# Mutating a minibinder against a Bradyrhizobium lipocalin-like protein

The target is a lipocalin-like domain-containing protein from Bradyrhizobium.

Target sequence: MRKSTMANLFVVAMLSLVLPDRAFGQQKPLKDLLVGTWLQVSVDVTSNDGTRRGLFGENPKGIVIYTKDGYFSLMQARTDLPKLASGRPTTATPDEAKAIVVGSIAYFGRYSLDEASKVLNLDIQASTFANQVGDSTEKRTITSLNDSELRFTRPGLLPGTTLDVLFKRAK

Starting binder sequence: MTPSDYLDDFIMEFFQFGSKKNFKEFMRKLKKRLRALGKKGKFSDEEVKKYLSRFFTPEQTKELLDAYKGLSKDD

The predicted pose of the binder on its target:
Amino acid sequence: MRKSTMANLFVVAMLSLVLPDRAFGQQKPLKDLLVGTWLQVSVDVTSNDGTRRGLFGENPKGIVIYTKDGYFSLMQARTDLPKLASGRPTTATPDEAKAIVVGSIAYFGRYSLDEASKVLNLDIQASTFANQVGDSTEKRTITSLNDSELRFTRPGLLPGTTLDVLFKRAK
Amino acid sequence: MTPSDYLDDFIMEFFQFGSKKNFKEFMRKLKKRLRALGKKGKFSDEEVKKYLSRFFTPEQTKELLDAYKGLSKDD
Repeated sequence: MRKSTMANLFVVAMLSLVLPDRAFGQQKPLKDLLVGTWLQVSVDVTSNDGTRRGLFGENPKGIVIYTKDGYFSLMQARTDLPKLASGRPTTATPDEAKAIVVGSIAYFGRYSLDEASKVLNLDIQASTFANQVGDSTEKRTITSLNDSELRFTRPGLLPGTTLDVLFKRAK
Repeated sequence: MTPSDYLDDFIMEFFQFGSKKNFKEFMRKLKKRLRALGKKGKFSDEEVKKYLSRFFTPEQTKELLDAYKGLSKDD
């Protein structure tokens, strides 16, 4: 038997090393996995009957960046935000302004990660929704974190609902 | 046309921008909207109950449905 199966056999032996997708075995500190750039896949609320609804539409655009020195920055928006008819921010119509304010958000600050509980705490320093600045109650539980995926959940603000946020690592 | 056409934007705004600190105020405002919607008479009580039960406990759903039915006026 003289096929190129020797290379395939070598590859098969390497396949036994595909365990890192769950942070299994090869334990990286969660912070090391968290640091980087993440692109939004979804930001959904799940209701009691199992239905899902996107807080920023069905196909939100967003990015979150976690830095090694403990900062984060997030921007996310609906893909259907209106262009300003005047082309000028100061003359946006009330409807345009409302749609943009409700359909987008950007904020940054510091973060800390409790490795044992997998809770991510945020200290928001500035936001396009200024009401959340200084509110240190923003907590999120990481439910998945690996080389390609970051997912976290928190209880929804209404009983029986859940907020579920999914990102993929930027490549 | 469904109850969601009238209520979803208000409820989704709370998911986006609300907090536990604002829950009582959110409920007060939601009851006010339900009282107004009930005066229009567009939906059966069962339609509204089904909609509300997606987001609320049975006890809260009853409270909100009472507002829709005009059985609760004070905040």

All structures and effects on binding described here are computed predictions, not laboratory measurements.

## Step 1. Q16T, F17M and F56W

The binder takes Q16T and F17M in helix 1 and F56W in a loop, and computed binding goes down. Originally, Q16 hydrogen-bonds to the backbone of target L55 and V102, F17 rests against target V102, I105 and F129, and binder F56 meets target L158. The variant cannot be placed reliably, and no single mutation can be blamed. The starting design remains the incumbent, the best so far and the basis for the next step.

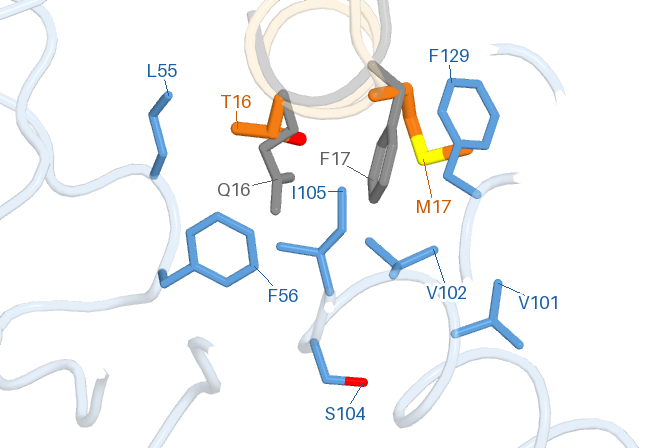
Q16T and F17M overlaid on the incumbent's pose near target L55, V102, I105 and F129, with old side chains gray, new ones orange and target residues blue. Each close-up shows one of several predicted models, with close polar atoms joined by dashes; the text follows the consensus of the predictions, so the two can differ.

## Step 2. G18F

G18F, in the loop after binder helix 1, is expected to hurt. The glycine only grazes target L157, and with phenylalanine there the complex becomes uncertain. The turn may need glycine's backbone freedom or lack room for a ring. G18 stays.

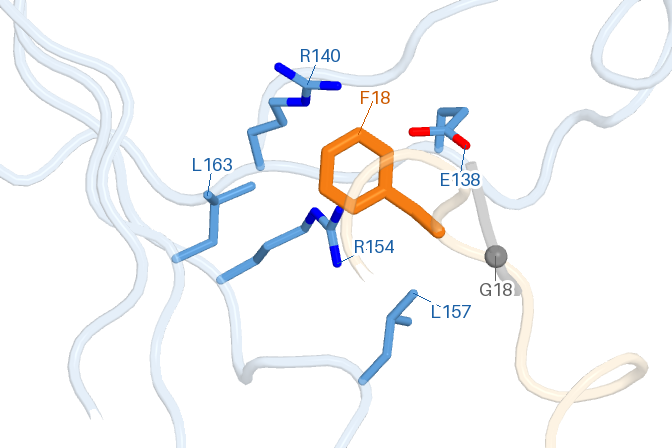
G18F overlaid on the incumbent's pose, near target E138, R140, R154 and L157.

## Step 3. F56Y

With F56Y in the loop after helix 3, the binder is predicted to bind more weakly. Binder F56 lies against target L158, and its backbone hydrogen-bonds to target N48. Tyrosine adds only a hydroxyl, which may be costly to bury, though the variant yields no dependable structure to confirm this. The mutation is dropped.

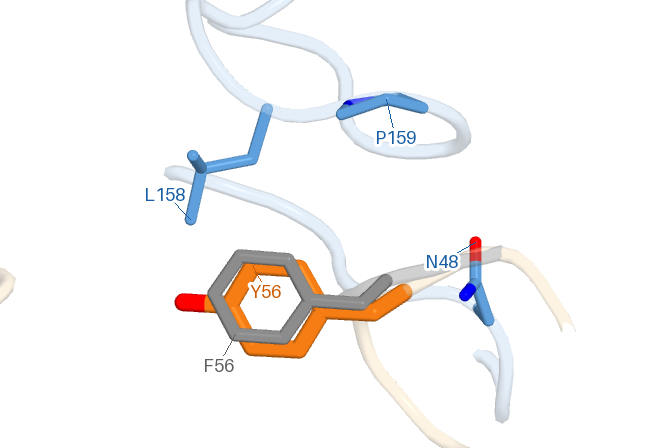
Binder F56Y superimposed on the incumbent's pose, beside target N48, L158 and P159.

## Step 4. F17H

F17H in binder helix 1 is predicted to be harmful. Phenylalanine covers the nonpolar patch of target V102, I105 and F129. Histidine is smaller and more polar, so it probably suits that patch less well, although its own contacts are unresolved. The incumbent keeps F17.

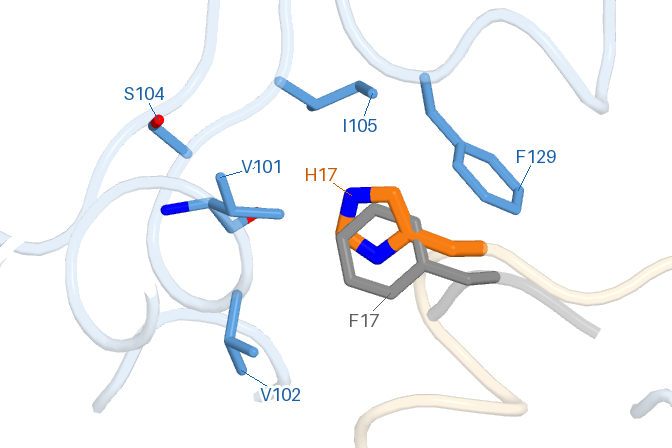
F17H with target V101, V102, I105 and F129.

## Step 5. M12I, F15Y and R54Y

M12I and F15Y in helix 1 join R54Y in helix 3, and computed binding falls. In the incumbent, M12 leans on target R53, F15 sits among target V45, L55, L158 and T161, and R54 forms a salt bridge with target D49. Tyrosine cannot keep that bridge, which is one possible cause, but the effects are entangled and the variant has no clear binding mode. None is kept.

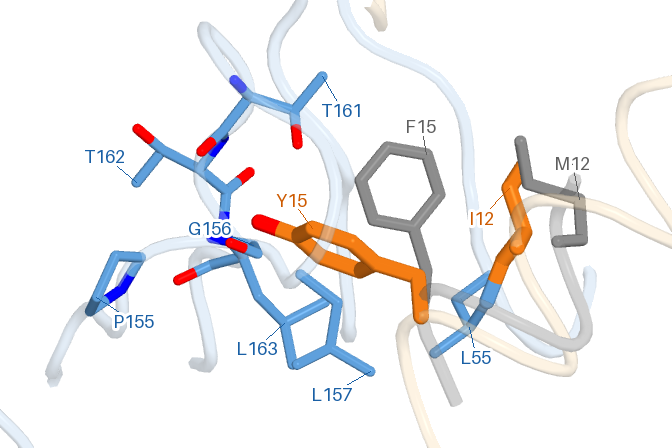
F15Y and M12I, with target L55, G156, L157 and T161.

## Step 6. M12F, Q16T and Q60E

Combining M12F and Q16T in helix 1 with Q60E in helix 4 is expected to hurt. The original residues touch target R53, L55 and P159, respectively, and their replacements cannot be located with confidence. Threonine may be too short for the hydrogen bonds that Q16 makes to the target backbone, but neither this step nor step 1 isolates it. The incumbent stands.

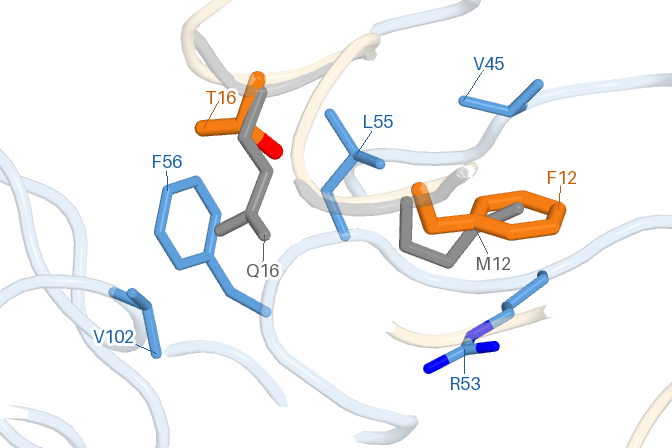
Q16T and M12F near target V45, R53, L55 and V102.

## Step 7. R54L

R54L in binder helix 3 lowers computed binding. Arginine pairs with target D49, while its backbone hydrogen-bonds to target N48. Leucine removes a positive charge close to target R53, but also gives up the salt bridge. The bridge seems to matter more, though the variant's placement is uncertain. R54 is retained.

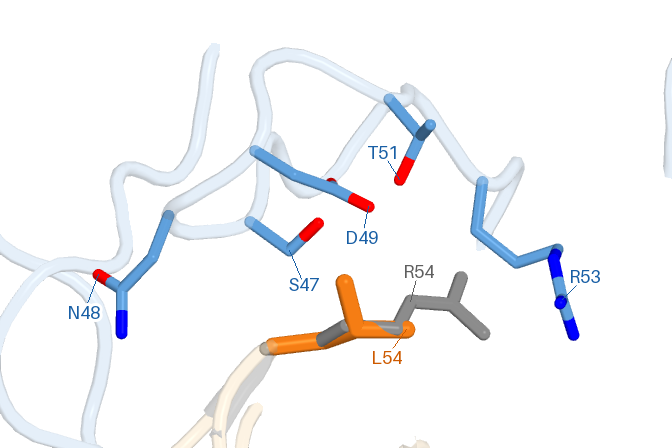
R54L overlaid on the incumbent's pose, near target N48, D49 and R53.

## Step 8. K20R

K20R in binder helix 2 is predicted to be harmless, with no clear gain. Lysine just brushes target L157. Arginine lies against it, forms a salt bridge with target E138 and hydrogen-bonds to the backbone of target P155 and G156. The richer contacts do not explain the flat result; the cost of ordering and desolvating a flexible side chain may offset them. K20 stays.

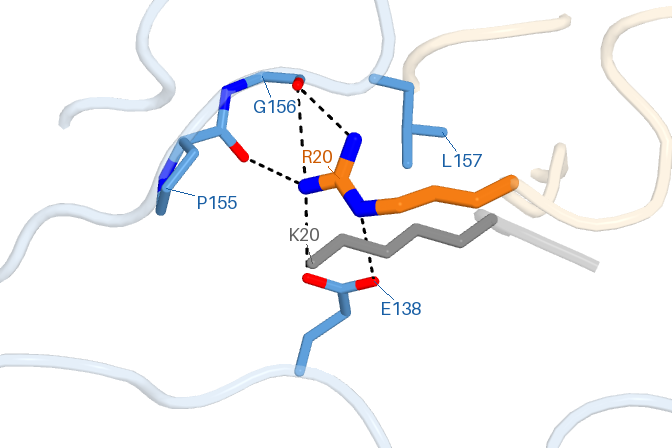
K20R with target E138, P155, G156 and L157.

## Step 9. R54E

A binder carrying the charge reversal R54E is predicted to bind more weakly. Glutamate might complement target R53, but it would put a negative charge beside target D49, the arginine's partner. No trustworthy complex emerges. As with leucine and tyrosine, loss of the D49 pairing is a plausible cause, and the mutation is discarded.

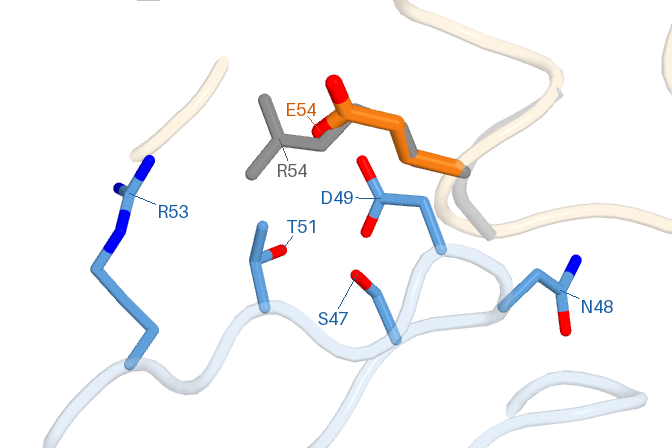
R54E superimposed on the incumbent's pose, near target N48, D49 and R53.

## Step 10. D8R, F14V and F15I

Together, D8R, F14V and F15I in helix 1 leave computed binding about the same. R8 replaces a salt bridge to target R53 with a like-charge encounter. V14 keeps target L157 but loses L158, and I15 keeps target V45, L55 and L158 but loses T161.

Elsewhere, binder F55 gains a backbone hydrogen bond with target G160, and binder Q16 loses its bond to target L55. Gains may mask losses, but neither replaced ring appears indispensable. The incumbent is unchanged.

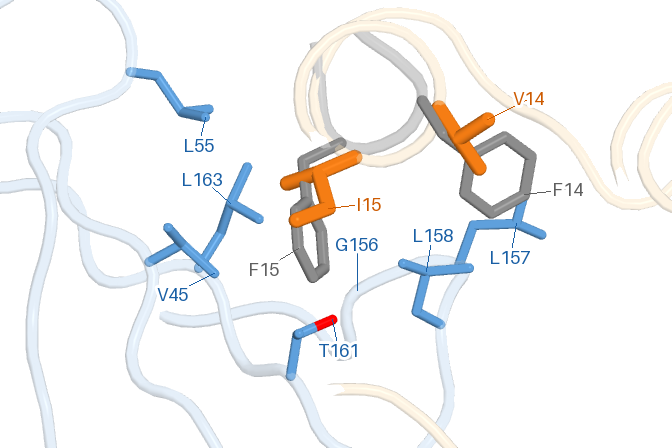
F15I and F14V among target V45, L55, L157, L158 and T161.

## Step 11. F17M, F23I and Q60K

F17M, F23I and Q60K, in helices 1, 2 and 4, are predicted to be harmful as a set. Beforehand, F17 covers the patch around target V102, F23 touches target L158 and Q60 meets target P159. The new contacts cannot be assigned. F17M also appears in step 1, which casts suspicion on it without isolating it. All three are dropped.

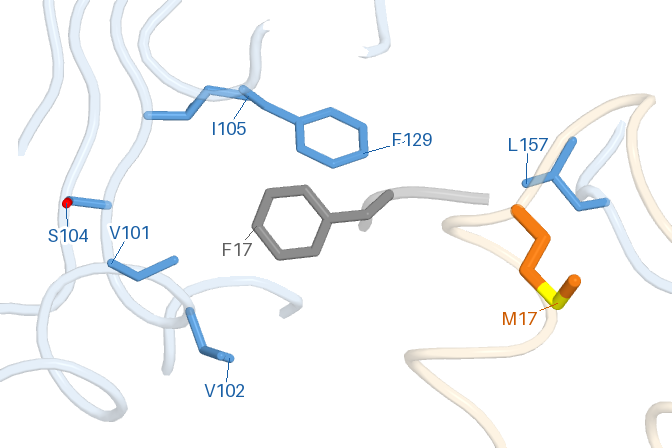
F17M overlaid on the incumbent's pose, near target V102, I105 and F129.

## Step 12. Q60R

With Q60R alone in binder helix 4, computed binding goes down. Glutamine rests against target P159, whereas the arginine variant finds no well-defined position on the target. Proline offers no partner for a charge, so a longer, charged side chain may fit poorly here. Q60 remains.

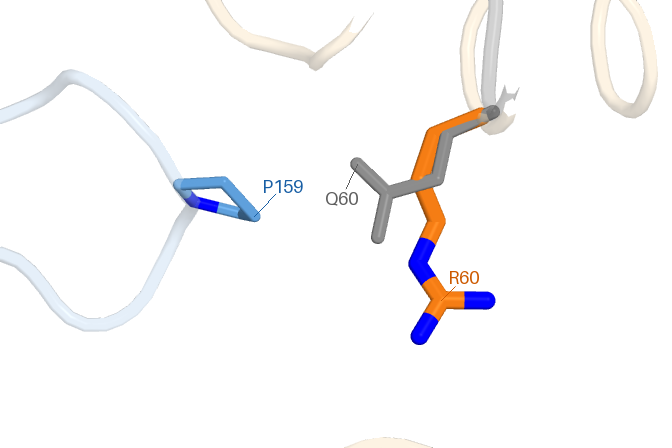
Q60R superimposed on the incumbent's pose, beside target P159.

## Step 13. F15E

With F15E in helix 1, the binder is predicted to bind far more tightly. Phenylalanine makes nonpolar contact with target V45, L55, L158 and T161. Glutamate instead nestles against target G156, L157 and T161, hydrogen-bonding to the backbone of L157 and L158 and to T161 itself.

A loop can cradle a carboxylate with backbone NH groups and a hydroxyl even when its prominent side chains are leucines. That probably explains the gain, since phenylalanine, tyrosine and isoleucine offer no equivalent group. Binder F55 also gains a backbone bond with target G160, and binder Q16 loses its bond to target L55, but the same exchange occurs in step 10 without net benefit. The F15E variant becomes the incumbent.

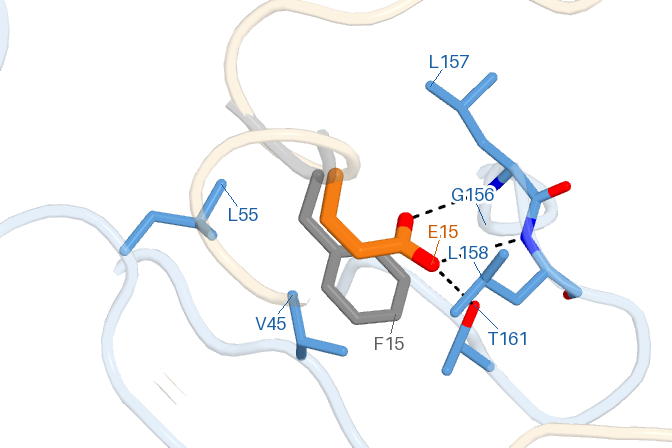
F15E with target V45, L55, G156, L157, L158 and T161.

## Step 14. P3L

P3L, near the start of binder helix 1, is expected neither to help nor to hurt. Neither proline nor leucine makes lasting contact with the target, which fits the neutral result. The incumbent keeps P3.

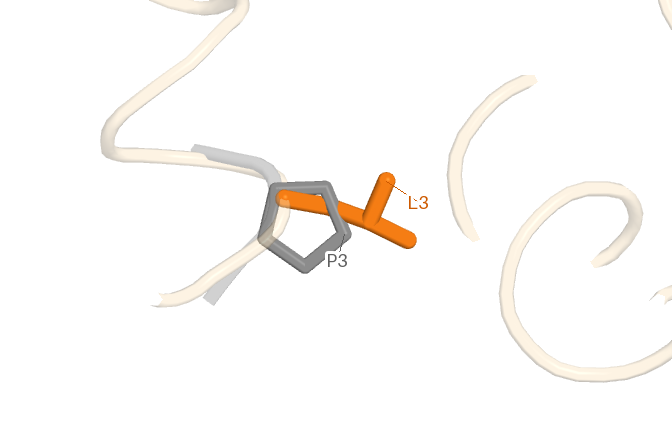
P3L, with no target residue close enough to draw.

## Step 15. M1S

M1S at the binder's N terminus leaves computed binding essentially unchanged. This position has no stable contact with the target before or after, so exchanging a nonpolar side chain for a small polar one seems immaterial. The mutation is not adopted.

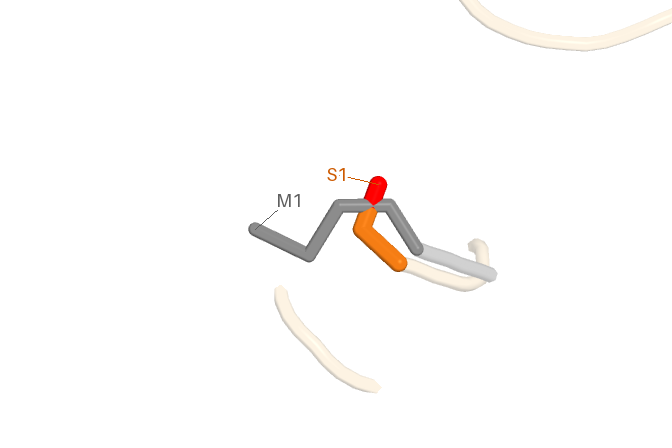
M1S, with no target residue nearby.

## Step 16. S4A, N22K and K29E

S4A in helix 1 accompanies N22K and K29E in helix 2, and computed binding goes up. None of these positions touches the target consistently in either design, so contacts do not explain the gain. Alanine and lysine favor helices more than serine and asparagine do, and the set makes the binder slightly less positive. Either effect could contribute, and no mutation can be credited alone. All three join F15E in the new incumbent.

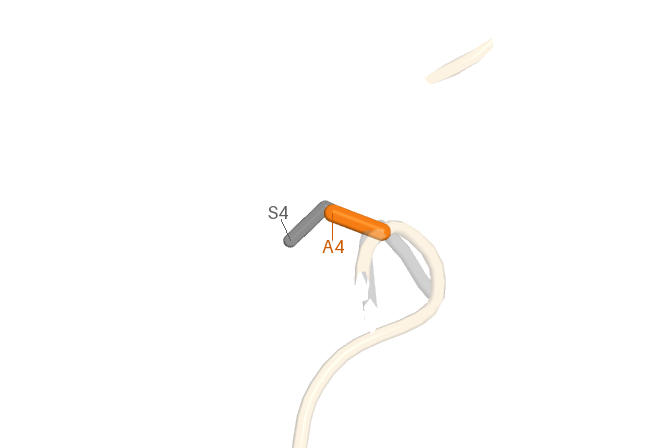
S4A, with no target residue within drawing distance.

## Step 17. I11L

I11L in binder helix 1 is predicted to be harmless but no help. Isoleucine scarcely reaches target L158, while leucine settles against it. Neighbors adjust: binder F23 shifts from target L158 to P159, binder F56 also meets P159, and binder E15 trades close packing with target T161 for L158. The packing seems redistributed more than improved, and I11 stays.

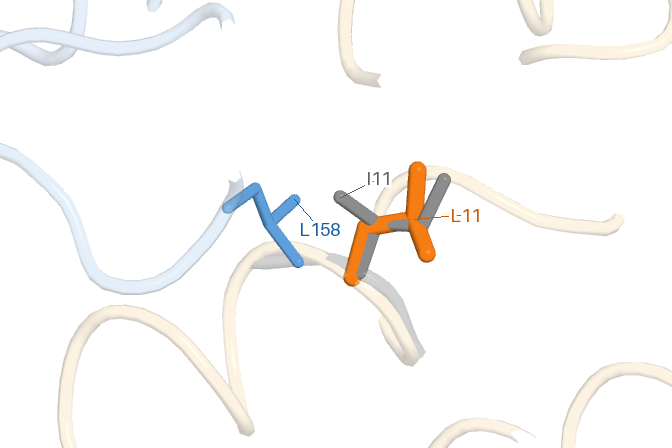
I11L beside target L158.

## Step 18. Q60N

Q60N in binder helix 4 is expected to hurt. In this incumbent, glutamine only skims target P159, as does asparagine, so the direct contact does not explain the loss. Elsewhere, despite some added packing, binder D9 loses a salt bridge with target R53 and binder F55 loses touch with target T161. Asparagine's lower helix propensity may unsettle the binder. The mutation is dropped.

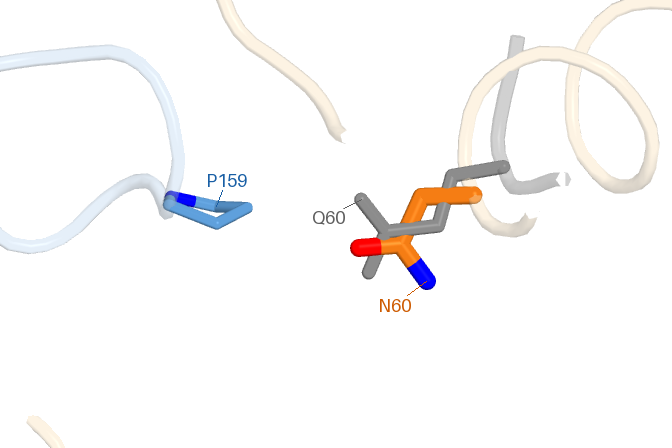
Q60N beside target P159.

## The final design and what the target wants

The best design overall is the incumbent from step 16, carrying S4A, F15E, N22K and K29E. It is predicted to bind far more tightly than the start, and its interface is modelled with confidence.

Final binder sequence: MTPADYLDDFIMEFEQFGSKKKFKEFMRELKKRLRALGKKGKFSDEEVKKYLSRFFTPEQTKELLDAYKGLSKDD

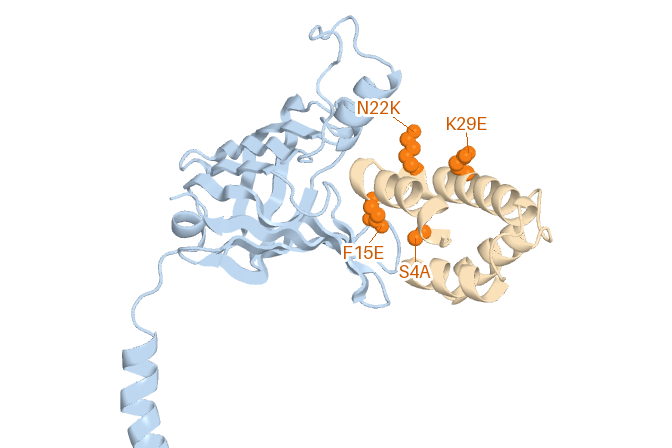
The whole final complex, with the target pale blue, the binder pale orange and the side chains changed by S4A, F15E, N22K and K29E as orange spheres.

Above all, the predictions favor glutamate at binder position 15, hydrogen-bonded into the target loop from G156 to T161. Nonpolar side chains surround that polar anchor: binder F14, F23, F26, F55 and F56 all meet target L158. On one flank, the predictions favor phenylalanine at 17 against target V102 and F129 and, less certainly, glutamine at 16 reaching the V102 backbone. On the other, they favor arginine at 54 paired with target D49, beside backbone hydrogen bonds to target N48 and G160. Binder D8, D9 and M12 engage target R53, although the D8 bridge appears dispensable in one combination.

The predictions argue against histidine at binder position 17, a bulky ring at 18, leucine or glutamate at 54, tyrosine at 56, and arginine or asparagine at 60. Extra contacts at 11 or 20 bring no clear computed benefit, whereas A4, K22 and E29 are favored as a group despite making no lasting contact with the target.